Scientist: The target is a DUF2158 domain-containing protein from Aeromonas. Where does our 74-residue minibinder sit on it?

Colleague: On a surface of strands and loops, with aromatic residues alongside acidic ones.

Scientist: Here is the target sequence: MQDDICFHPGELVRLRSGGPDMTVNYVRANNEHVDCSWFDSALGPEPFYATFRANTLHLREALPRSRLDEQLQAGQVVRLRSGGPTMTIEYYSRDNGSEQEVSCIWFDESSHKLSSSLFHLHGLVIKDDPQRIEARAPQGVV

And the starting binder: RLVYQSDRIKIALFEDDGRLRLKAQGKKRVGVVYQPMSSRNSAEVMSEADVEREMERLVAELEAEIAAEEAALQ

Backbone model:
Amino acid sequence: MQDDICFHPGELVRLRSGGPDMTVNYVRANNEHVDCSWFDSALGPEPFYATFRANTLHLREALPRSRLDEQLQAGQVVRLRSGGPTMTIEYYSRDNGSEQEVSCIWFDESSHKLSSSLFHLHGLVIKDDPQRIEARAPQGVV
Amino acid sequence: RLVYQSDRIKIALFEDDGRLRLKAQGKKRVGVVYQPMSSRNSAEVMSEADVEREMERLVAELEAEIAAEEAALQ
């Protein structure tokens, strides 16, 4: 399997056998290893991470090229492309190239805990207003 | 910019309001997946020349915290 599956940070993927949507954080080992993150509220308020071999994944949604130029700034409300809580950007660096990491913070109401994590900027989508955040996952849509 | 990356630790350098700051993220193994450490490790850096030294200190701190939390999960 040589031609082929080349994942990029920010893409939405899933195991070929099914499971949750996940966001690609980065790839390594000549595109053979794909580090992914996702949230699952049934299992806890914090994100999960795992690394998968590229050939176990199915691309669900690529990034449009225009999103690679999206400008982020501190204070913006964002969410992972794969879902999860709304988060606030705490720190960003706009001129460090495609290796940009974004520091996000969010409050988990169930644990009363302030959480933070670093995500690749391409794995985030901007939300206009927390009060306009759409409900996630109508049944049957995955 | 990303200044350190391993399977358990990622550290990025940010410039905010004219100040340099390192933000580190550690993750601990929980079963078959990883979850982020609950501690929020950061350091203000006075100049670019100090980045590597401060990054190395954060790595050492996070490695110790991760080992302790993983041991506590047993």

Colleague: The structures and outcomes are all model-based predictions, untested by experiment. Each variant is built on the best design so far and compared with it, and only improvements carry forward.

Scientist: Take Q to T at position 5 and K to L at position 23. The binder's Q5 rests on target Y26, while K23 forms a salt bridge with E90 and lies against Y91. Gain, loss or neutral?

Colleague: Neutral, by prediction. T5 only grazes Y26, and L23 keeps Y91 without the salt bridge, so neither lost contact seems essential.

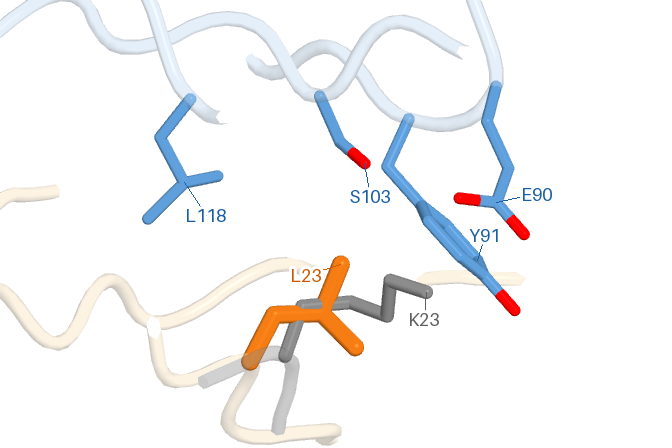
K to L at position 23 near E90, Y91, S103 and L118, with the old side chain gray, the new one orange and target residues blue. Here and below, any dashes link polar atoms that lie close in one sampled model; the description keeps to bonds found in a majority of the models.

Scientist: Now L to M at position 2, L to V at position 13 and Y to R at position 34. L2 touches target E101, L13 grazes S93, and Y34 lies against Y49, sharing a backbone hydrogen bond. Should I worry?

Colleague: No, predicted binding holds. M2 shifts to target E99, and V13 still grazes S93. R34 loses the packing but keeps the backbone bond, which may matter more than the ring.

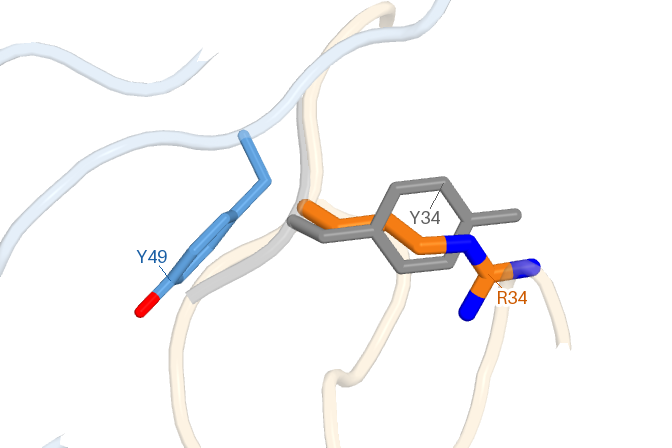
Y to R at position 34, beside target Y49.

Scientist: Does K to L at position 23 alone, at target E90 and Y91, favour binding or disfavour it?

Colleague: Neither, the model suggests. Leucine still meets Y91, so packing may suffice without the charge.

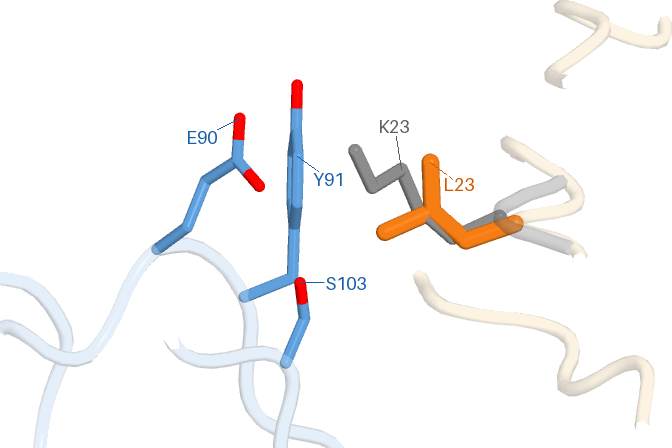
K to L at position 23, with target E90, Y91 and S103.

Scientist: Loop residue D17 has no lasting target contact. Does D to N at position 17 reduce affinity?

Colleague: No, computed affinity is steady. N17 also stays clear, which probably makes the charge unimportant.

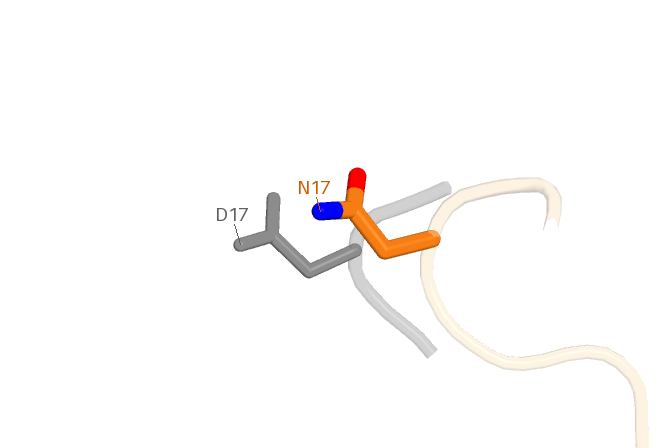
D to N at position 17, with no target residue near enough to draw.

Scientist: How would you label K to Y at position 10, R to Y at position 21 and S to L at position 38? K10 pairs with target E101 and touches L118, R21 hydrogen-bonds to Y91, and S38 brushes K113.

Colleague: A predicted loss, with no reliable placement of the binder. Rigid rings may substitute poorly for flexible, charged side chains, but the three effects can't be separated.

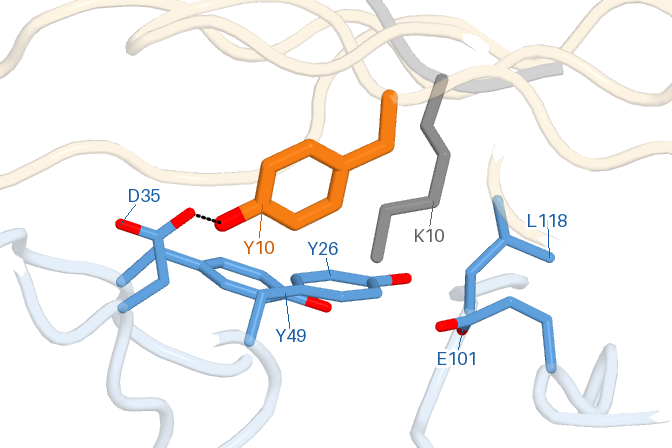
K to Y at position 10, among target Y26, D35, Y49, E101 and L118.

Scientist: Could F to P at position 14 with S to K at position 38 wreck binding? F14 nestles among target Y91, Y92, E101, S103 and L118; S38 skims K113.

Colleague: Yes, binding is predicted to worsen sharply, and the pose becomes uncertain. Proline removes a well-packed ring and tends to disrupt strands, though lysine near target K113 could contribute.

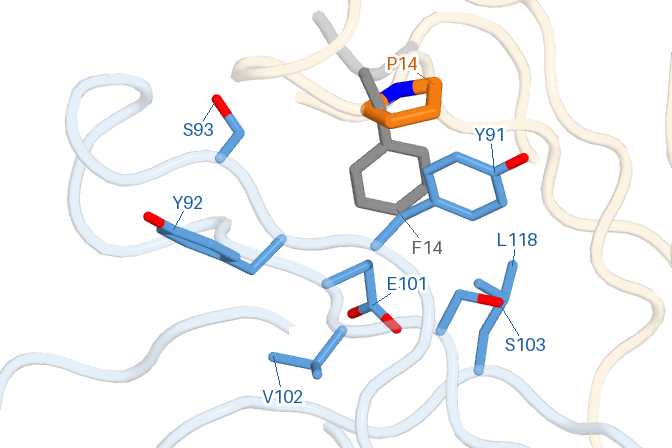
F to P at position 14, overlaid on the earlier pose, with target Y91, Y92, S93, E101, V102, S103 and L118.

Scientist: P36, in the binder's fourth strand, rests on target E46 and P47. Does P to Q at position 36 favour binding?

Colleague: Strongly, in the prediction, and it becomes the best design so far. Q36 hydrogen-bonds to target E46, S117 and the S116 backbone, and pairs backbone to backbone with P47. Proline lacks a backbone NH, so glutamine probably extends the strand pairing while its side chain links neighbouring parts of the target.

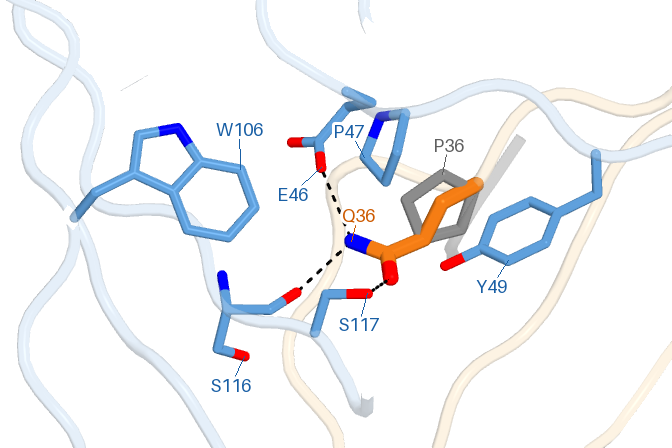
P to Q at position 36, with target E46, P47, Y49, W106, S116 and S117.

Scientist: S39, further along that strand, has no persistent contact. Does S to V at position 39 lower affinity?

Colleague: No, modelled affinity stays level. Valine reaches target S116, apparently adding too little to matter.

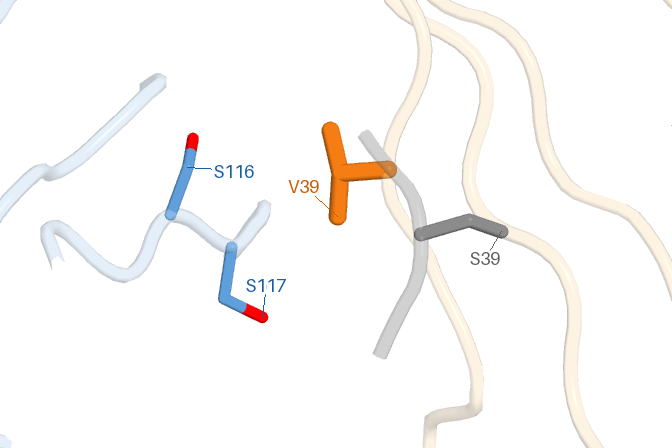
S to V at position 39 near target S116 and S117, with the old binder overlaid on the new pose.

Scientist: Label this one: S to T at position 6, E to K at position 15 and K to F at position 27. Only K27 has a steady contact, against target Y49.

Colleague: A predicted gain, and all three carry forward. T6 brushes Y49, F27 lies against it, and K15's backbone hydrogen-bonds to target S93. Binder K10 also trades E101 for D35. Aromatic packing and lysine's fit with an acidic neighbourhood may both help, but no substitution is isolated.

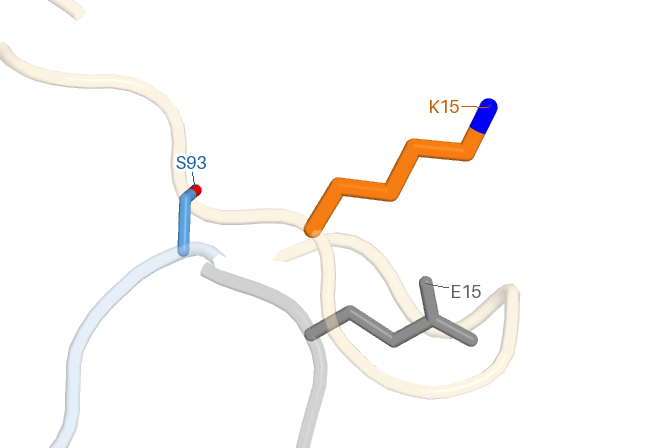
E to K at position 15, beside target S93.

Scientist: D17 still lacks a stable contact. Is D to N at position 17 a worry in this design?

Colleague: No, it is expected to leave binding alone. Asparagine finds no steady partner either.

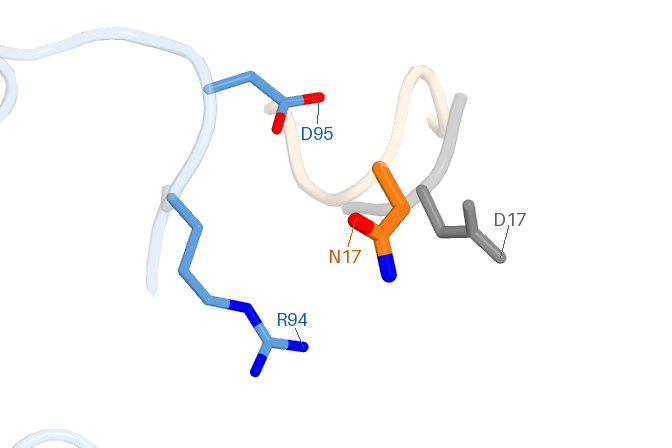
D to N at position 17, near target R94 and D95.

Scientist: Which way do R to E at position 8 and K to Y at position 23 push binding? R8 grazes target Y49. K23 now pairs with E90, hydrogen-bonds to S103 and S116, and touches S117 and L118.

Colleague: Neither way, by prediction. E8 remains peripheral. Y23 loses the salt bridge but packs into the same patch and hydrogen-bonds to S116 and the S117 backbone, perhaps an even trade.

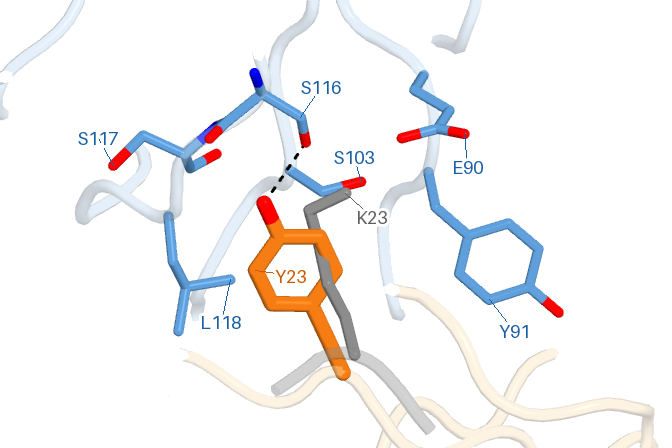
K to Y at position 23, with target E90, Y91, S103, S116, S117 and L118.

Scientist: Does affinity drop with F to N at position 14, R to M at position 21 and Q to F at position 35? F14 and R21 both lean on target Y91, and Q35 hydrogen-bonds to the backbone of L43 and E46.

Colleague: Yes, predicted affinity falls steeply, with no trustworthy pose. Asparagine can't match F14's broad nonpolar surface, and phenylalanine can't make Q35's side-chain hydrogen bonds. Any of the three could be responsible.

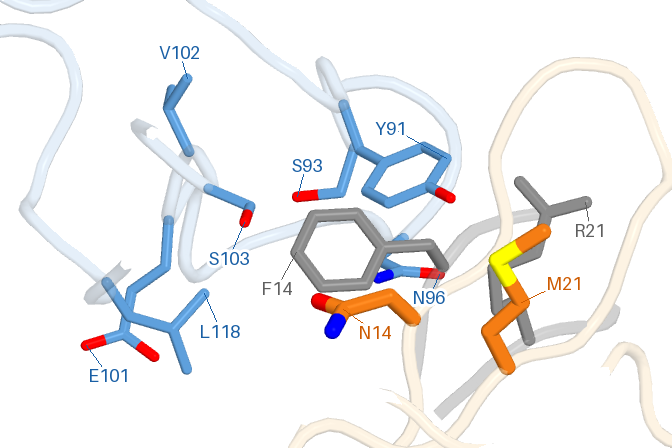
F to N at position 14 and R to M at position 21, with target Y91, S93, N96, E101, V102, S103 and L118.

Scientist: Gain, loss or neutral for Q to Y at position 5 with S to V at position 39? Q5 now hydrogen-bonds to target Y26, and S39 to S116.

Colleague: A computed gain, giving the best design so far. Y5 lies against target R28, and V39 against S116. A ring suits arginine's flat, charged end, and valine alone was neutral, so tyrosine may be the contributor. That earlier comparison used a different background, though.

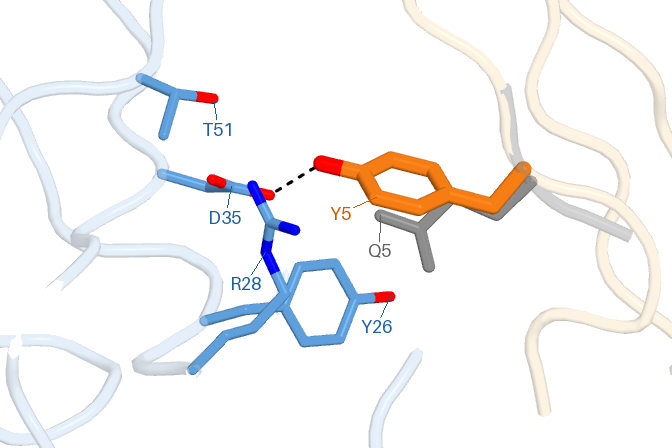
Q to Y at position 5, with target Y26, R28, D35 and T51.

Scientist: Should I fear L to K at position 20 with A to D at position 67? They sit in the third strand and the helix, neither in steady contact with the target.

Colleague: Yes, the model predicts a large loss and can't settle on a pose. Target contacts don't explain it. Charges at these nonpolar positions may destabilise the binder's own fold.

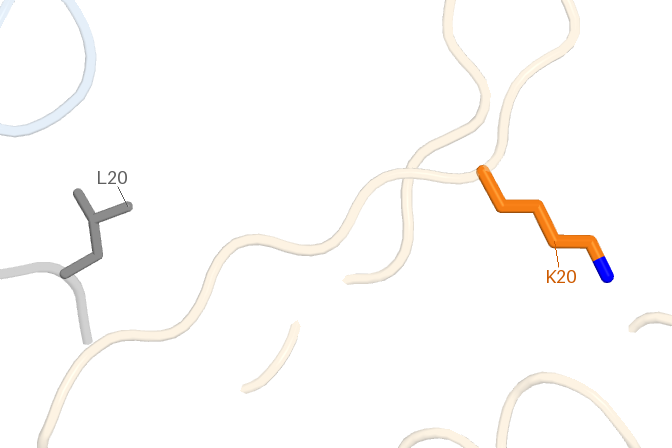
L to K at position 20, overlaid on the earlier pose, with no target residue near enough to draw.

Scientist: Is binding favoured by D to N at position 17 with I to V at position 66, in the helix? Neither holds a target contact.

Colleague: It looks unchanged in the model. N17's backbone now bonds to target D95, without evident benefit, and V66 stays off the interface.

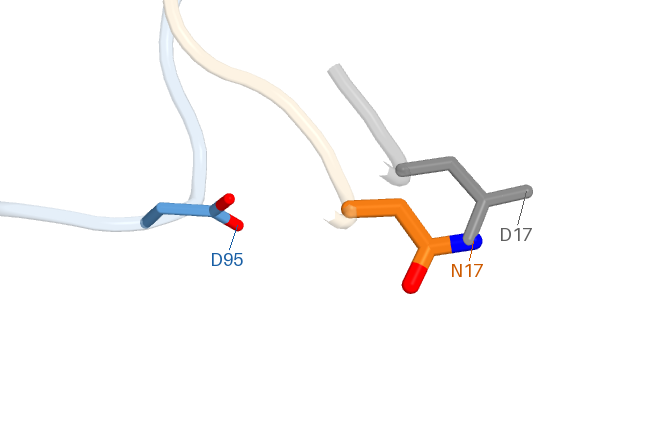
D to N at position 17, beside target D95.

Scientist: Do L to I at position 2, K to R at position 10 and R to M at position 21 reduce affinity? The old residues rest on target Y26, Y49 and Y91, respectively.

Colleague: Yes, predicted affinity decreases greatly. Yet I2 adds E99 and E101, R10 pairs with D35, and M21 keeps Y91. Binder K23 loses its hydrogen bonds to S103 and S116, but that position has tolerated change, so the contacts leave this largely unexplained.

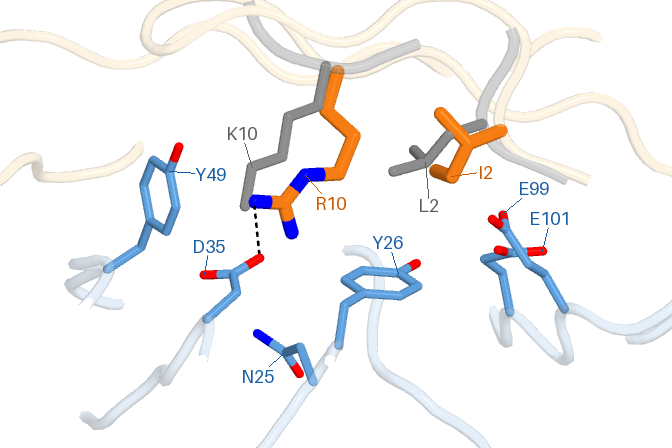
K to R at position 10 and L to I at position 2, with target N25, Y26, D35, Y49, E99 and E101.

Scientist: How would you label Y to N at position 5, K to F at position 23 and Q to L at position 25? Y5 meets target R28, K23 pairs with E90, and Q25 hydrogen-bonds to S117.

Colleague: Neutral, as computed. N5 hydrogen-bonds to target Y26, while F23 and L25 both contact L118. Nonpolar packing may offset the lost polar bonds, and tyrosine at position 5 appears replaceable in this combination.

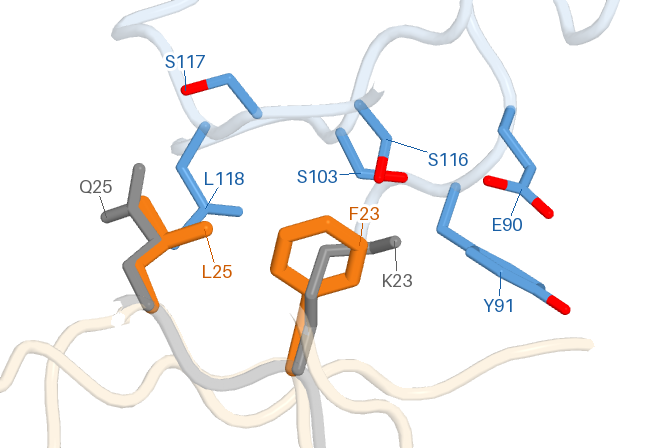
K to F at position 23 and Q to L at position 25, with target E90, Y91, S103, S116, S117 and L118.

Scientist: Which design is best overall?

Colleague: The one carrying Y5, T6, K15, F27, Q36 and V39, predicted to bind far better than the start: RLVYYTDRIKIALFKDDGRLRLKAQGFKRVGVVYQQMSVRNSAEVMSEADVEREMERLVAELEAEIAAEEAALQ

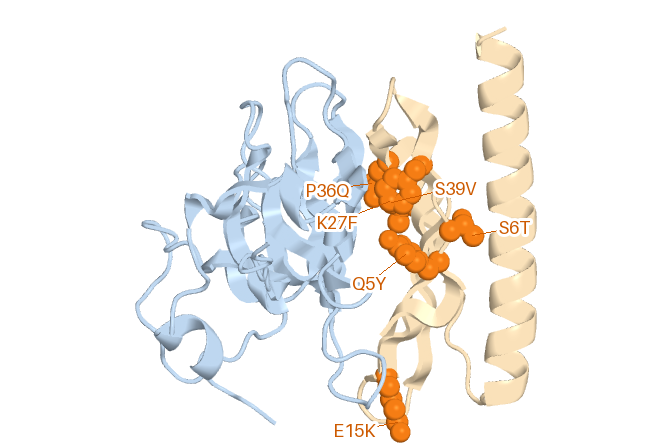
The final complex, with the target pale blue, the binder pale orange and side chains changed from the start as orange spheres.

Scientist: So what does this target want?

Colleague: The predictions favour a strand that pairs with the target's backbone at P47 and Y49, through binder positions 36 and 34. Glutamine at 36, in place of proline, is the clearest lesson, offering hydrogen bonds from both backbone and side chain. They also favour a large ring at 14 against target Y91 and L118, and a polar Q35 reaching the nearby loop. Rings at 5 and 27, facing target R28 and Y49, belong to the improved combinations.

Position 23 accepts lysine, leucine or an aromatic residue, and 17 takes aspartate or asparagine. Every variant altering binder K10, F14 or R21 fares worse in the predictions, although always alongside other substitutions, so keeping them is prudent. So is avoiding charges at 20 and 67, where the binder's fold may be at stake.